# Side-chain replacements in a minibinder against a Bacillales ATP-grasp protein

The target is an ATP-grasp domain-containing protein from Bacillales.

Target sequence: MIQRGIHLLKYKGRLIDLRVMVQKNVKGKWEPTGEIGRIGHHAKFVTNVCKGGTSKPVELLLETKVDDRKAFKQKLRRLGLQTAYQLNRTFKSLNEIGMDVGVDRNLKLWIIEVNTRPAIYGFKSLRDKSIYKKISRYQKRYAKR

Starting binder sequence: EDRLEIYQPIIAEFMMLLKQNGTEEAREEFERRVKELLKQMPEDEAEEIEEYAESALAKFDRR

Predicted structure:
């Protein structure tokens, strides 16, 4: 898990990343639909291979490292939107992405992986159940076609 | 505004294209496109982006 020059944050000694969902709404417009933190990623700049890894609210994993949590989440959502727009230029049938993002010691964001068929089970763990319901509703809409 | 926010989505697109067509020619095209992007940014930012791209490519090579 060594990155030259890029030092990703850990939570209680374990690497973390953030999953950002960005989905097309009924108007065909890209919309960030949810963010969640994940613990237990391993080694290098590897994808999240820990399917049983722990999901936590983004705010919890950042603890006191971020002074303006609203601004940080807005930055995360903006990166997700920019990534969805960029990919959609080439992958024109794209309806959604699950973007996995690392955070370094300077709070810079680094895209680890982008998934076009993202698993969403971790969002069930959030106290706000409407997040999972919205993401799931959007996915079901794409499957009808 | 942050150059990382501009260039990372572009590199993510290059990686997705590479994953679809993982030939040696596609890998070389990825490296060429990254080099072109690096020329458009200040040296200190270019170093971080270069290391990021190398790490992403190394992950692909291990697939």
């Amino acid at each position: 898990m060594i990155q030259r020059g890029i030092h990703l944050l850990k939570y209680k000694g374990r690497l973390i990343d953030l999953r950002v969902m960005v989905q097309k709404n009924v108007k065909g417009k890209w919309e960030p639909t949810g963010e969640i933190g994940r613990i237990g990623h391993h080694a290098k700049f590897v994808t999240n291979v820990c399917k049983g890894g722990t999901s936590k609210p983004v705010e919890l994993l950042l603890e006191t490292k971020v002074d303006d949590r609203k601004a940080f989440k807005q930055k995360l959502r903006r990166l997700g939107l920019q990534t969805a727009y960029q990919l959609n230029r080439t992958f024109k049938s794209l309806n959604e992405i699950g973007m996995d993002v690392g955070v370094d010691r300077n709070l810079k964001l680094w895209i680890i992986e982008v998934n076009t068929r993202p698993a969403i089970y971790g969002f069930k763990s959030l106290r706000d159940k409407s997040i999972y319901k919205k993401i799931s509703r959007y996915q079901k809409r794409y499957a009808k076609r | 505004e942050d150059r990382l926010e501009i260039y990372q989505p572009i590199i993510a697109e290059f990686m997705m294209l590479l994953k679809q067509n993982g030939t040696e020619e596609a890998r070389e095209e990825f490296e060429r496109r990254v080099k072109e992007l690096l020329k458009q940014m200040p040296e200190d930012e270019a170093e971080e982006i270069e290391e990021y791209a190398e790490s992403a490519l190394a992950k692909f090579d291990r697939r």

Every structure, gain, loss and tie described here is computed rather than measured.

## Candidate 1: Glu13Phe and Gln20Met

In the binder's first helix, Glu13 hydrogen-bonds to target Gln86 and Thr90, while Gln20 rests on target Phe91. Relative to the starting baseline, the pair seems to leave predicted binding about the same, and neither is kept. Phe13 lies against target Gln86, Thr90 and Phe91, and Met20 still touches Phe91. New packing may offset the lost hydrogen bonds.

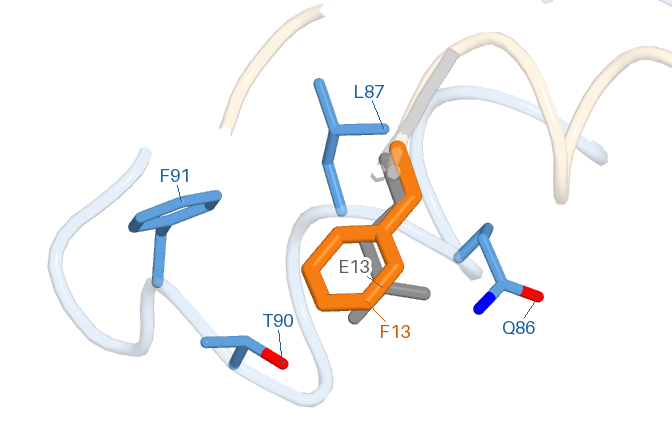
Glu13Phe, with the old side chain gray, the new one orange, and target Gln86, Leu87, Thr90 and Phe91 blue. Here and below, any dashes link polar atoms that lie close in one sampled model; a bond that most other predictions lack is treated as absent in the text.

## Candidate 2: Gln20Tyr

Binder Gln20, which touches target Phe91, now changes alone. Predicted affinity is reduced, so glutamine stays. Tyrosine keeps that contact and adds a hydrogen bond to target Thr116, so the contacts do not explain the decline.

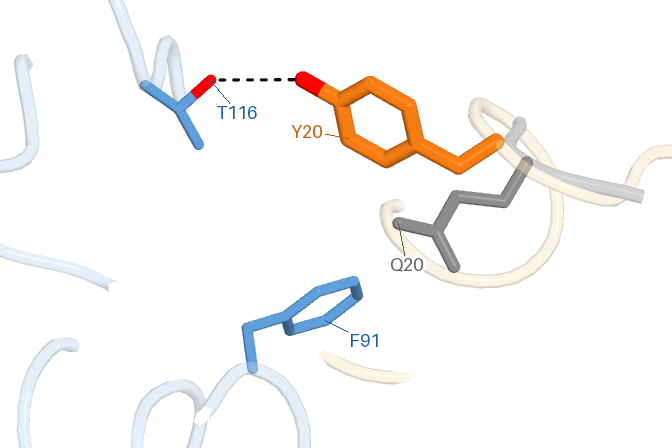
Gln20Tyr beside target Phe91 and Thr116.

## Candidate 3: Gln8Ile and Tyr52Gln

Binder Gln8 (first helix) and Tyr52 (third helix) both cover Trp110 and Ile111 on a target strand and hydrogen-bond to its backbone. The prediction flags a large drop in affinity, and both replacements are discarded. Ile8 touches target Leu79 and Ile111 but leaves Trp110. Gln52 bonds to the strand backbone but no longer packs against Ile111. Thinner nonpolar coverage of the strand may be responsible.

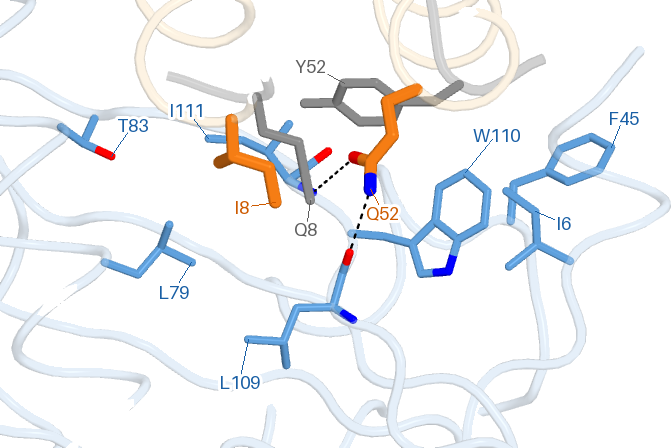
Gln8Ile and Tyr52Gln near target Leu79, Leu109, Trp110 and Ile111.

## Candidate 4: Pro9Asp and Glu48Asp

Binder Pro9 sits against a target helix at Leu79, Gln82, Thr83 and Gln86. Glu48, in the binder's third helix, pairs with target Lys108 and touches Trp110. These replacements are expected to impair binding severely and are dropped. No reliable binding arrangement emerges, so contacts offer no explanation, though burying a charge at position 9 could be costly.

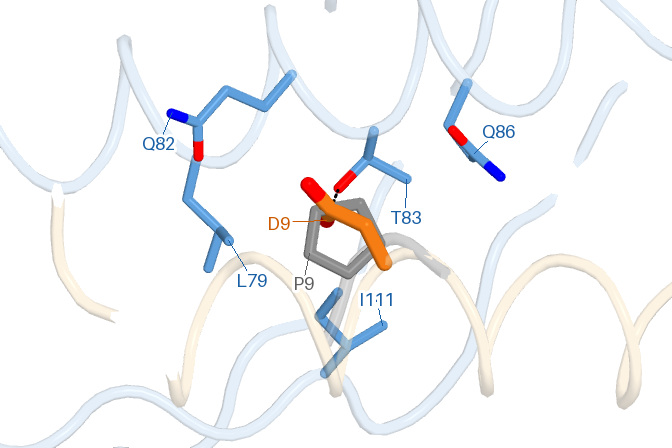
Pro9Asp with target Leu79, Gln82, Thr83 and Gln86.

## Candidate 5: Gln8Met

Binder Gln8 hydrogen-bonds to the backbone of target Leu109 and Ile111. Methionine seems to help modelled binding and enters the baseline. It gives up those bonds but stays against target Trp110 and Ile111, and binder Ala12 now also reaches Ile111. A flexible, nonpolar chain probably suits this patch because it is cheaper to remove from water than an amide.

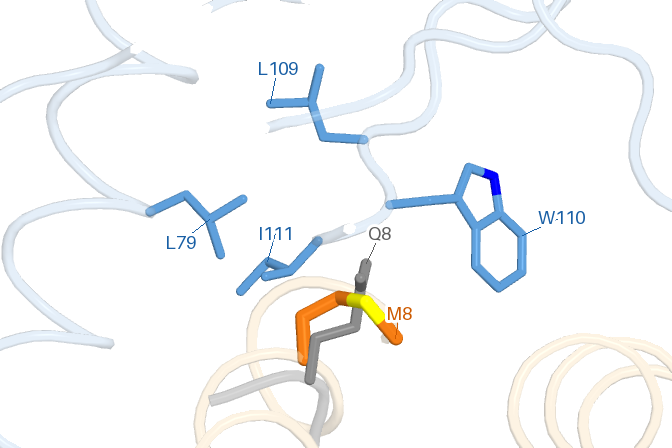
Gln8Met among target Leu79, Leu109, Trp110 and Ile111.

## Candidate 6: Glu5Gln and Glu48Trp

Binder Glu5 and Glu48 form salt bridges with target Arg78 and Lys108, respectively. Computed affinity turns out lower, so the baseline stands. Gln5 touches target Lys75 and Leu79 and bonds to the Lys75 backbone, while Trp48 meets target Gly5 and Trp110. These contacts apparently fail to repay the lost charge pairs, though either replacement could be responsible.

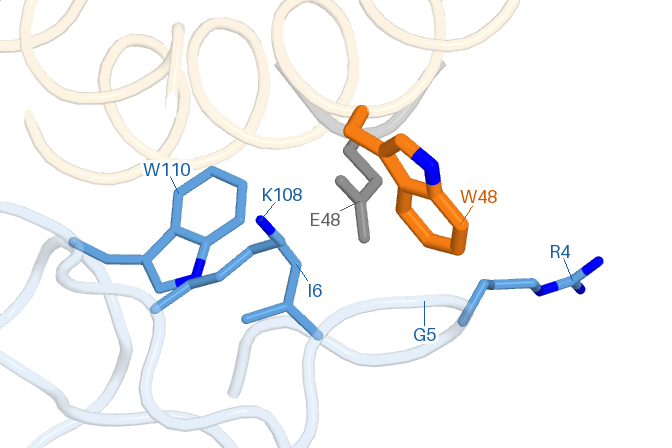
Glu48Trp near target Gly5, Lys108 and Trp110.

## Candidate 7: Glu48Leu and Arg62Phe

Binder Glu48 contacts target Lys108 and Trp110, while Arg62, in the binder's tail, only grazes target Val46. Relative to the baseline, the pair is predicted to favor complex formation, and both are adopted. Leu48 trades its salt bridge for contact with target Gly5, and Phe62 finds no lasting partner. Leucine may fit well over the exposed backbone at glycine, but its contribution is not isolated.

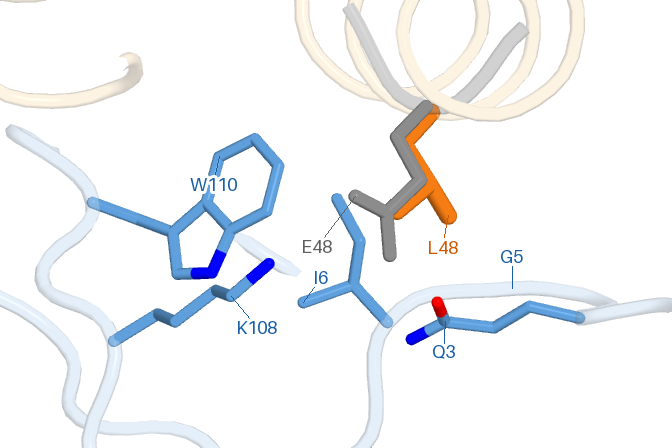
Glu48Leu near target Gly5, Ile6, Lys108 and Trp110.

## Candidate 8: Pro9Gln and Glu13Asn

Binder Pro9 nestles against the target helix around Thr83, and Glu13 bonds to Gln86 and Thr90 farther along it. Predicted affinity is sharply reduced, and neither replacement is kept. Gln9 loses target Leu79, Asn13 loses the Gln86 bond, and binder Glu5 loses its salt bridge. The helices may fit together less closely.

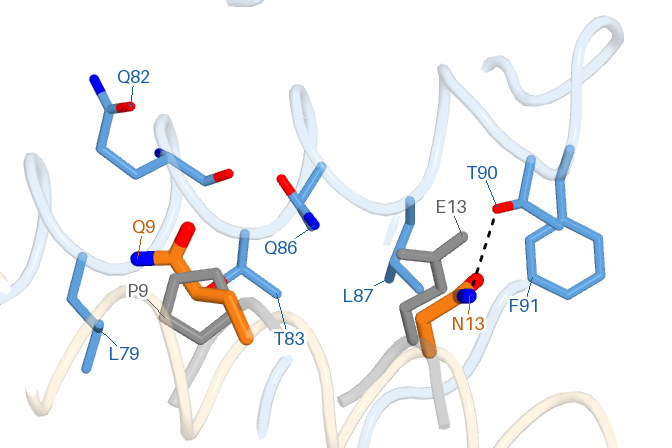
Pro9Gln and Glu13Asn along target Leu79, Thr83, Gln86 and Thr90.

## Candidate 9: Met8Ser and Pro9Ile

Binder Met8 covers target Trp110 and Ile111, next to Pro9 on the target helix. Computed affinity is far down, leaving the baseline in place. Ser8 bonds to the Ile111 backbone but loses methionine's packing, and Ile9 misses target Thr83. Both losses plausibly contribute.

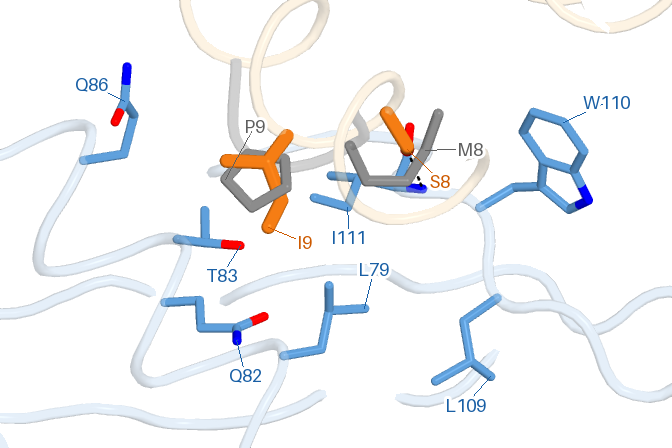
Met8Ser and Pro9Ile with target Leu79, Thr83, Trp110 and Ile111.

## Candidate 10: Lys19Tyr and Tyr52Trp

Binder Lys19 pairs with target Glu113 and bonds to the Val114 backbone, while binder Tyr52 touches target Val46, Trp110 and Ile111. The replacements are expected to impair binding greatly and are dropped. Trp52 keeps the strand contacts but loses Val46, and Tyr19 makes no persistent contact. Losing lysine's polar interactions is a likely cause, although tryptophan's bulk could also matter.

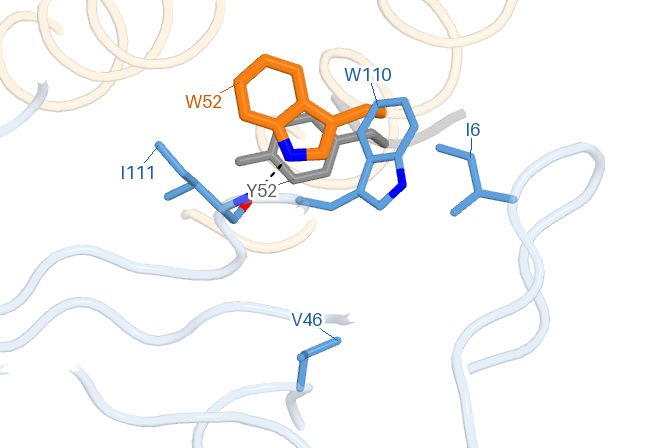
Tyr52Trp beside target Ile6, Val46, Trp110 and Ile111.

## Candidate 11: Pro9Ile and Leu37Phe

Binder Pro9 faces the target helix, whereas Leu37, in the binder's second helix, has no regular target partner. The pair seems to hurt modelled binding badly and is set aside. Ile9 again misses target Thr83, and Phe37 stays off the interface. That suggests a poor fit at position 9, without excluding an effect of Phe37 on the binder's fold.

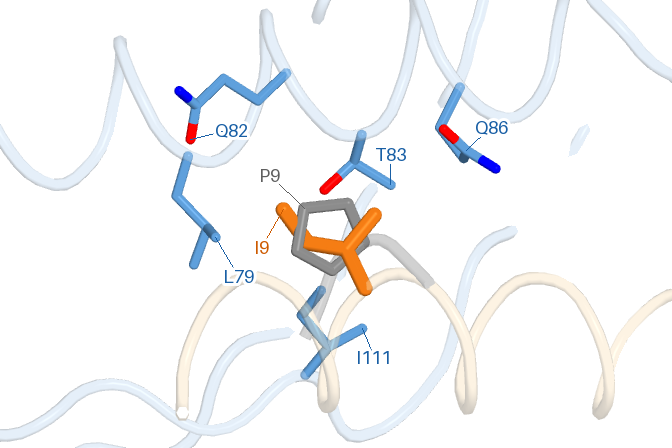
Pro9Ile facing target Leu79, Gln82, Thr83 and Gln86.

## Candidate 12: Glu5Met and Ala56Met

Binder Glu5 pairs with target Arg78, while Ala56, in the third helix, makes no consistent target contact. Predicted affinity turns out higher, and both methionines join the baseline. Met5 lies along target Lys75, Arg78 and Leu79, and Met56 reaches target Ile112. Lysine and arginine have nonpolar stems, so added packing at either site or both may outweigh the lost salt bridge.

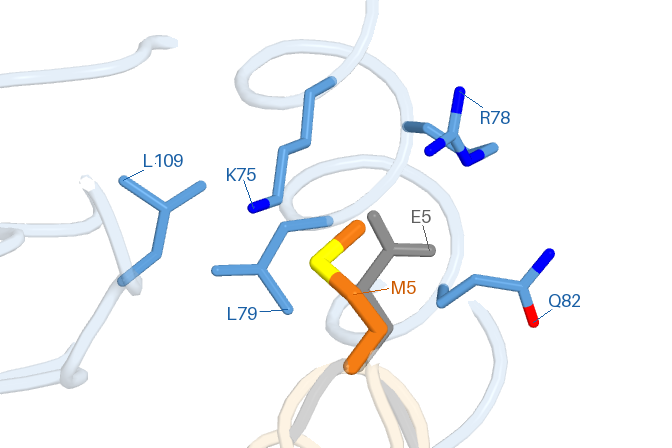
Glu5Met alongside target Lys75, Arg78 and Leu79.

## Candidate 13: Pro9Leu and Lys59Tyr

Binder Pro9 contacts the target helix from Leu79 to Gln86, and binder Lys59 bonds to the backbone of target Ile112. Relative to the baseline, the pair is predicted to strongly disfavor complex formation and is discarded. Leu9 retains only target Gln82 and Thr83. Tyr59 swaps the backbone bond for contacts with target His42, Val46 and Glu113. Binder Met5 also leaves Lys75 and Arg78, suggesting a displaced first helix.

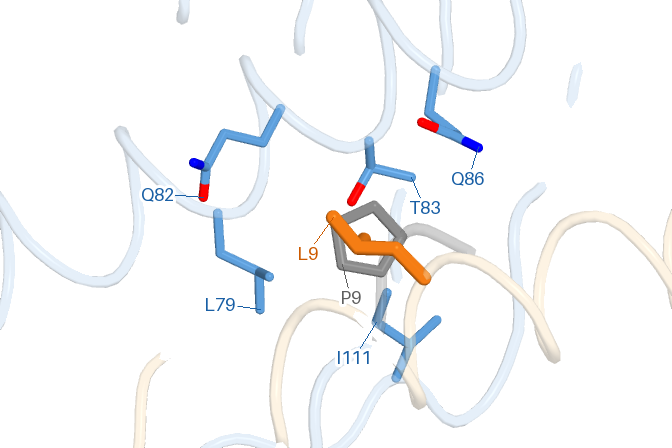
Pro9Leu with target Leu79, Gln82, Thr83 and Gln86.

## Candidate 14: Tyr52Asn and Lys59Arg

Binder Tyr52 and Lys59 bond to the target backbone at Ile111 and Ile112, respectively. Modelled affinity is greatly reduced, so both original residues stay. Asn52 leaves the strand and merely brushes the target's Arg4 to Ile6 loop. Arg59 gains salt bridges to target Asp100 and Glu113, but loses its backbone bond and approaches the like-charged target Arg38. Losing the aromatic ring may outweigh the new charge pairs.

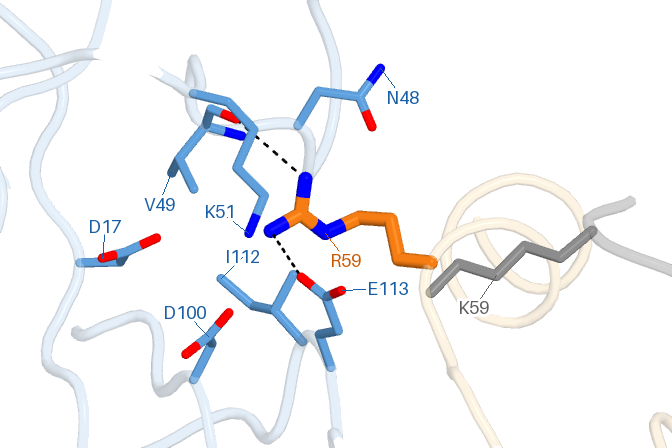
Lys59Arg near target Asp100, Ile112 and Glu113, with the old binder overlaid on the new pose.

## Candidate 15: Met8Gln and Pro9Ile

Binder Met8 lies on target Trp110 and Ile111, with Pro9 against the neighboring target helix. The prediction flags lower affinity, and the baseline holds. Gln8 regains its backbone bonds, and Ile9 this time keeps all of proline's partners. Undoing the earlier methionine gain could explain the decline, as binder Ala12 also loses target Ile111.

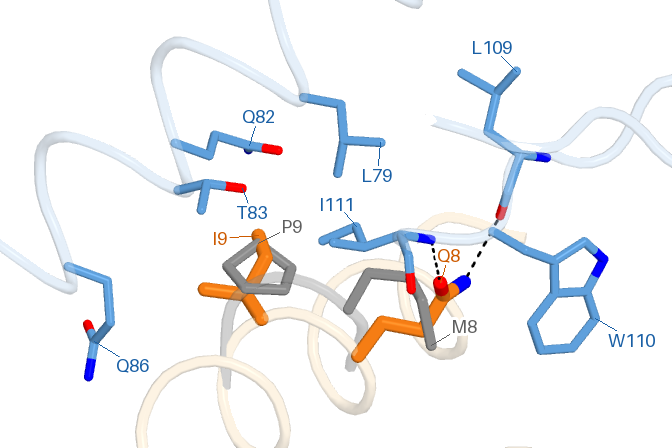
Met8Gln and Pro9Ile among target Leu79, Thr83, Trp110 and Ile111.

## Candidate 16: Pro9Tyr and Met15His

Binder Pro9 rests on the target helix, while Met15 only skims target Ile111. The pair is expected to weaken binding severely and is dropped. The modelled complex is too uncertain to assign contacts. Tyrosine may be too large for proline's space, but that is conjecture.

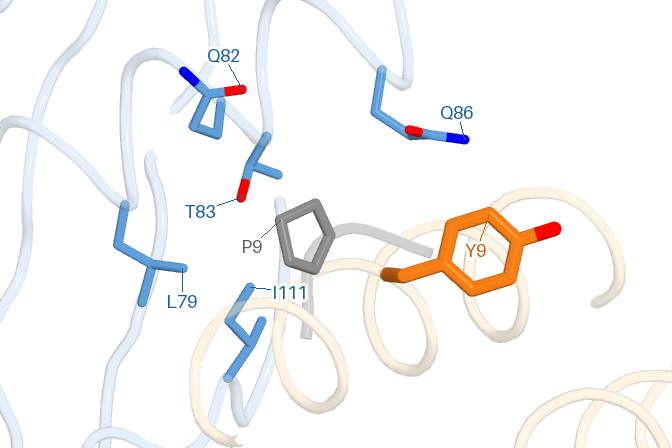
Pro9Tyr overlaid on the earlier design's pose, near target Leu79, Gln82, Thr83 and Gln86.

## Candidate 17: Glu13His and Glu47Gln

Binder Glu13 bonds to target Gln86 and Thr90, while Glu47 has no stable target contact. The pair seems roughly neutral for predicted binding and is not adopted. His13 preserves the hydrogen bonds and Gln47 remains unengaged, suggesting that neither negative charge is essential.

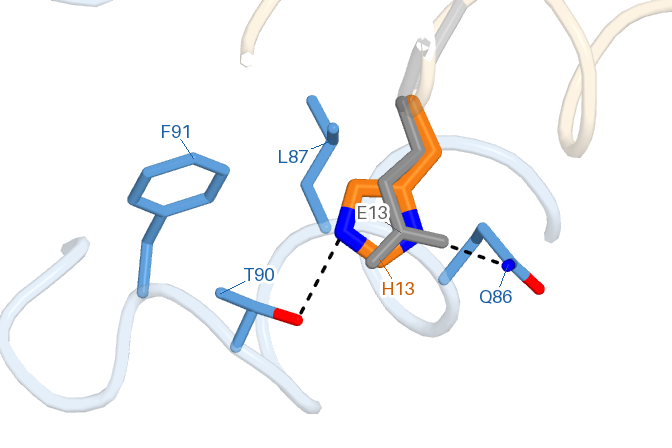
Glu13His beside target Gln86, Leu87, Thr90 and Phe91.

## What the target wants from a binder

The best design carries Glu5Met, Gln8Met, Glu48Leu, Ala56Met and Arg62Phe. It has a confidently modelled interface and is predicted to bind far better than the start.

Final binder sequence: EDRLMIYMPIIAEFMMLLKQNGTEEAREEFERRVKELLKQMPEDEAELIEEYAESMLAKFDFR

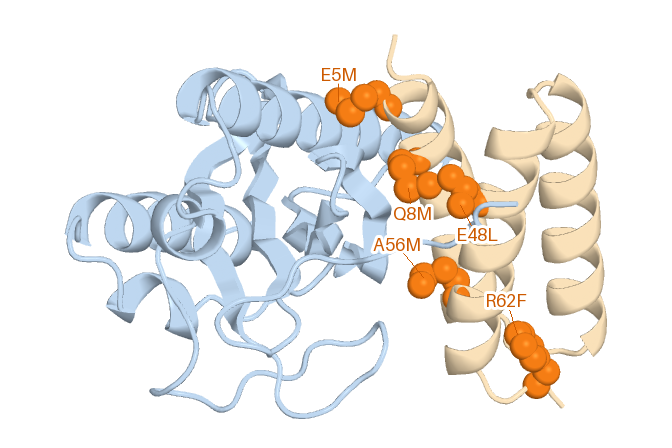
The final complex, with the target pale blue, the binder pale orange and the side chains that differ from the start as orange spheres.

The predictions favor nonpolar coverage of the target strand, with binder Met8 and Tyr52 over Trp110 and Ile111. Only Met8 shows its benefit in isolation. Methionines at binder positions 5 and 56 are favored together, reaching target Leu79 and Ile112, as is Leu48 over target Gly5 when paired with Phe62.

The favored designs also keep binder Lys19 paired with target Glu113, and retain hydrogen bonds from binder Lys19, Tyr52 and Lys59 to the strand backbone. Binder position 13 looks more permissive, accepting histidine or phenylalanine in the combinations tried.

Against the target's Leu79 to Gln86 helix, the predictions favor compact Pro9. Every candidate replacing it fares worse, although each carries a second replacement. They also argue against tyrosine at binder position 20 and, again from paired changes, against small polar residues at 52 or giving up Lys19.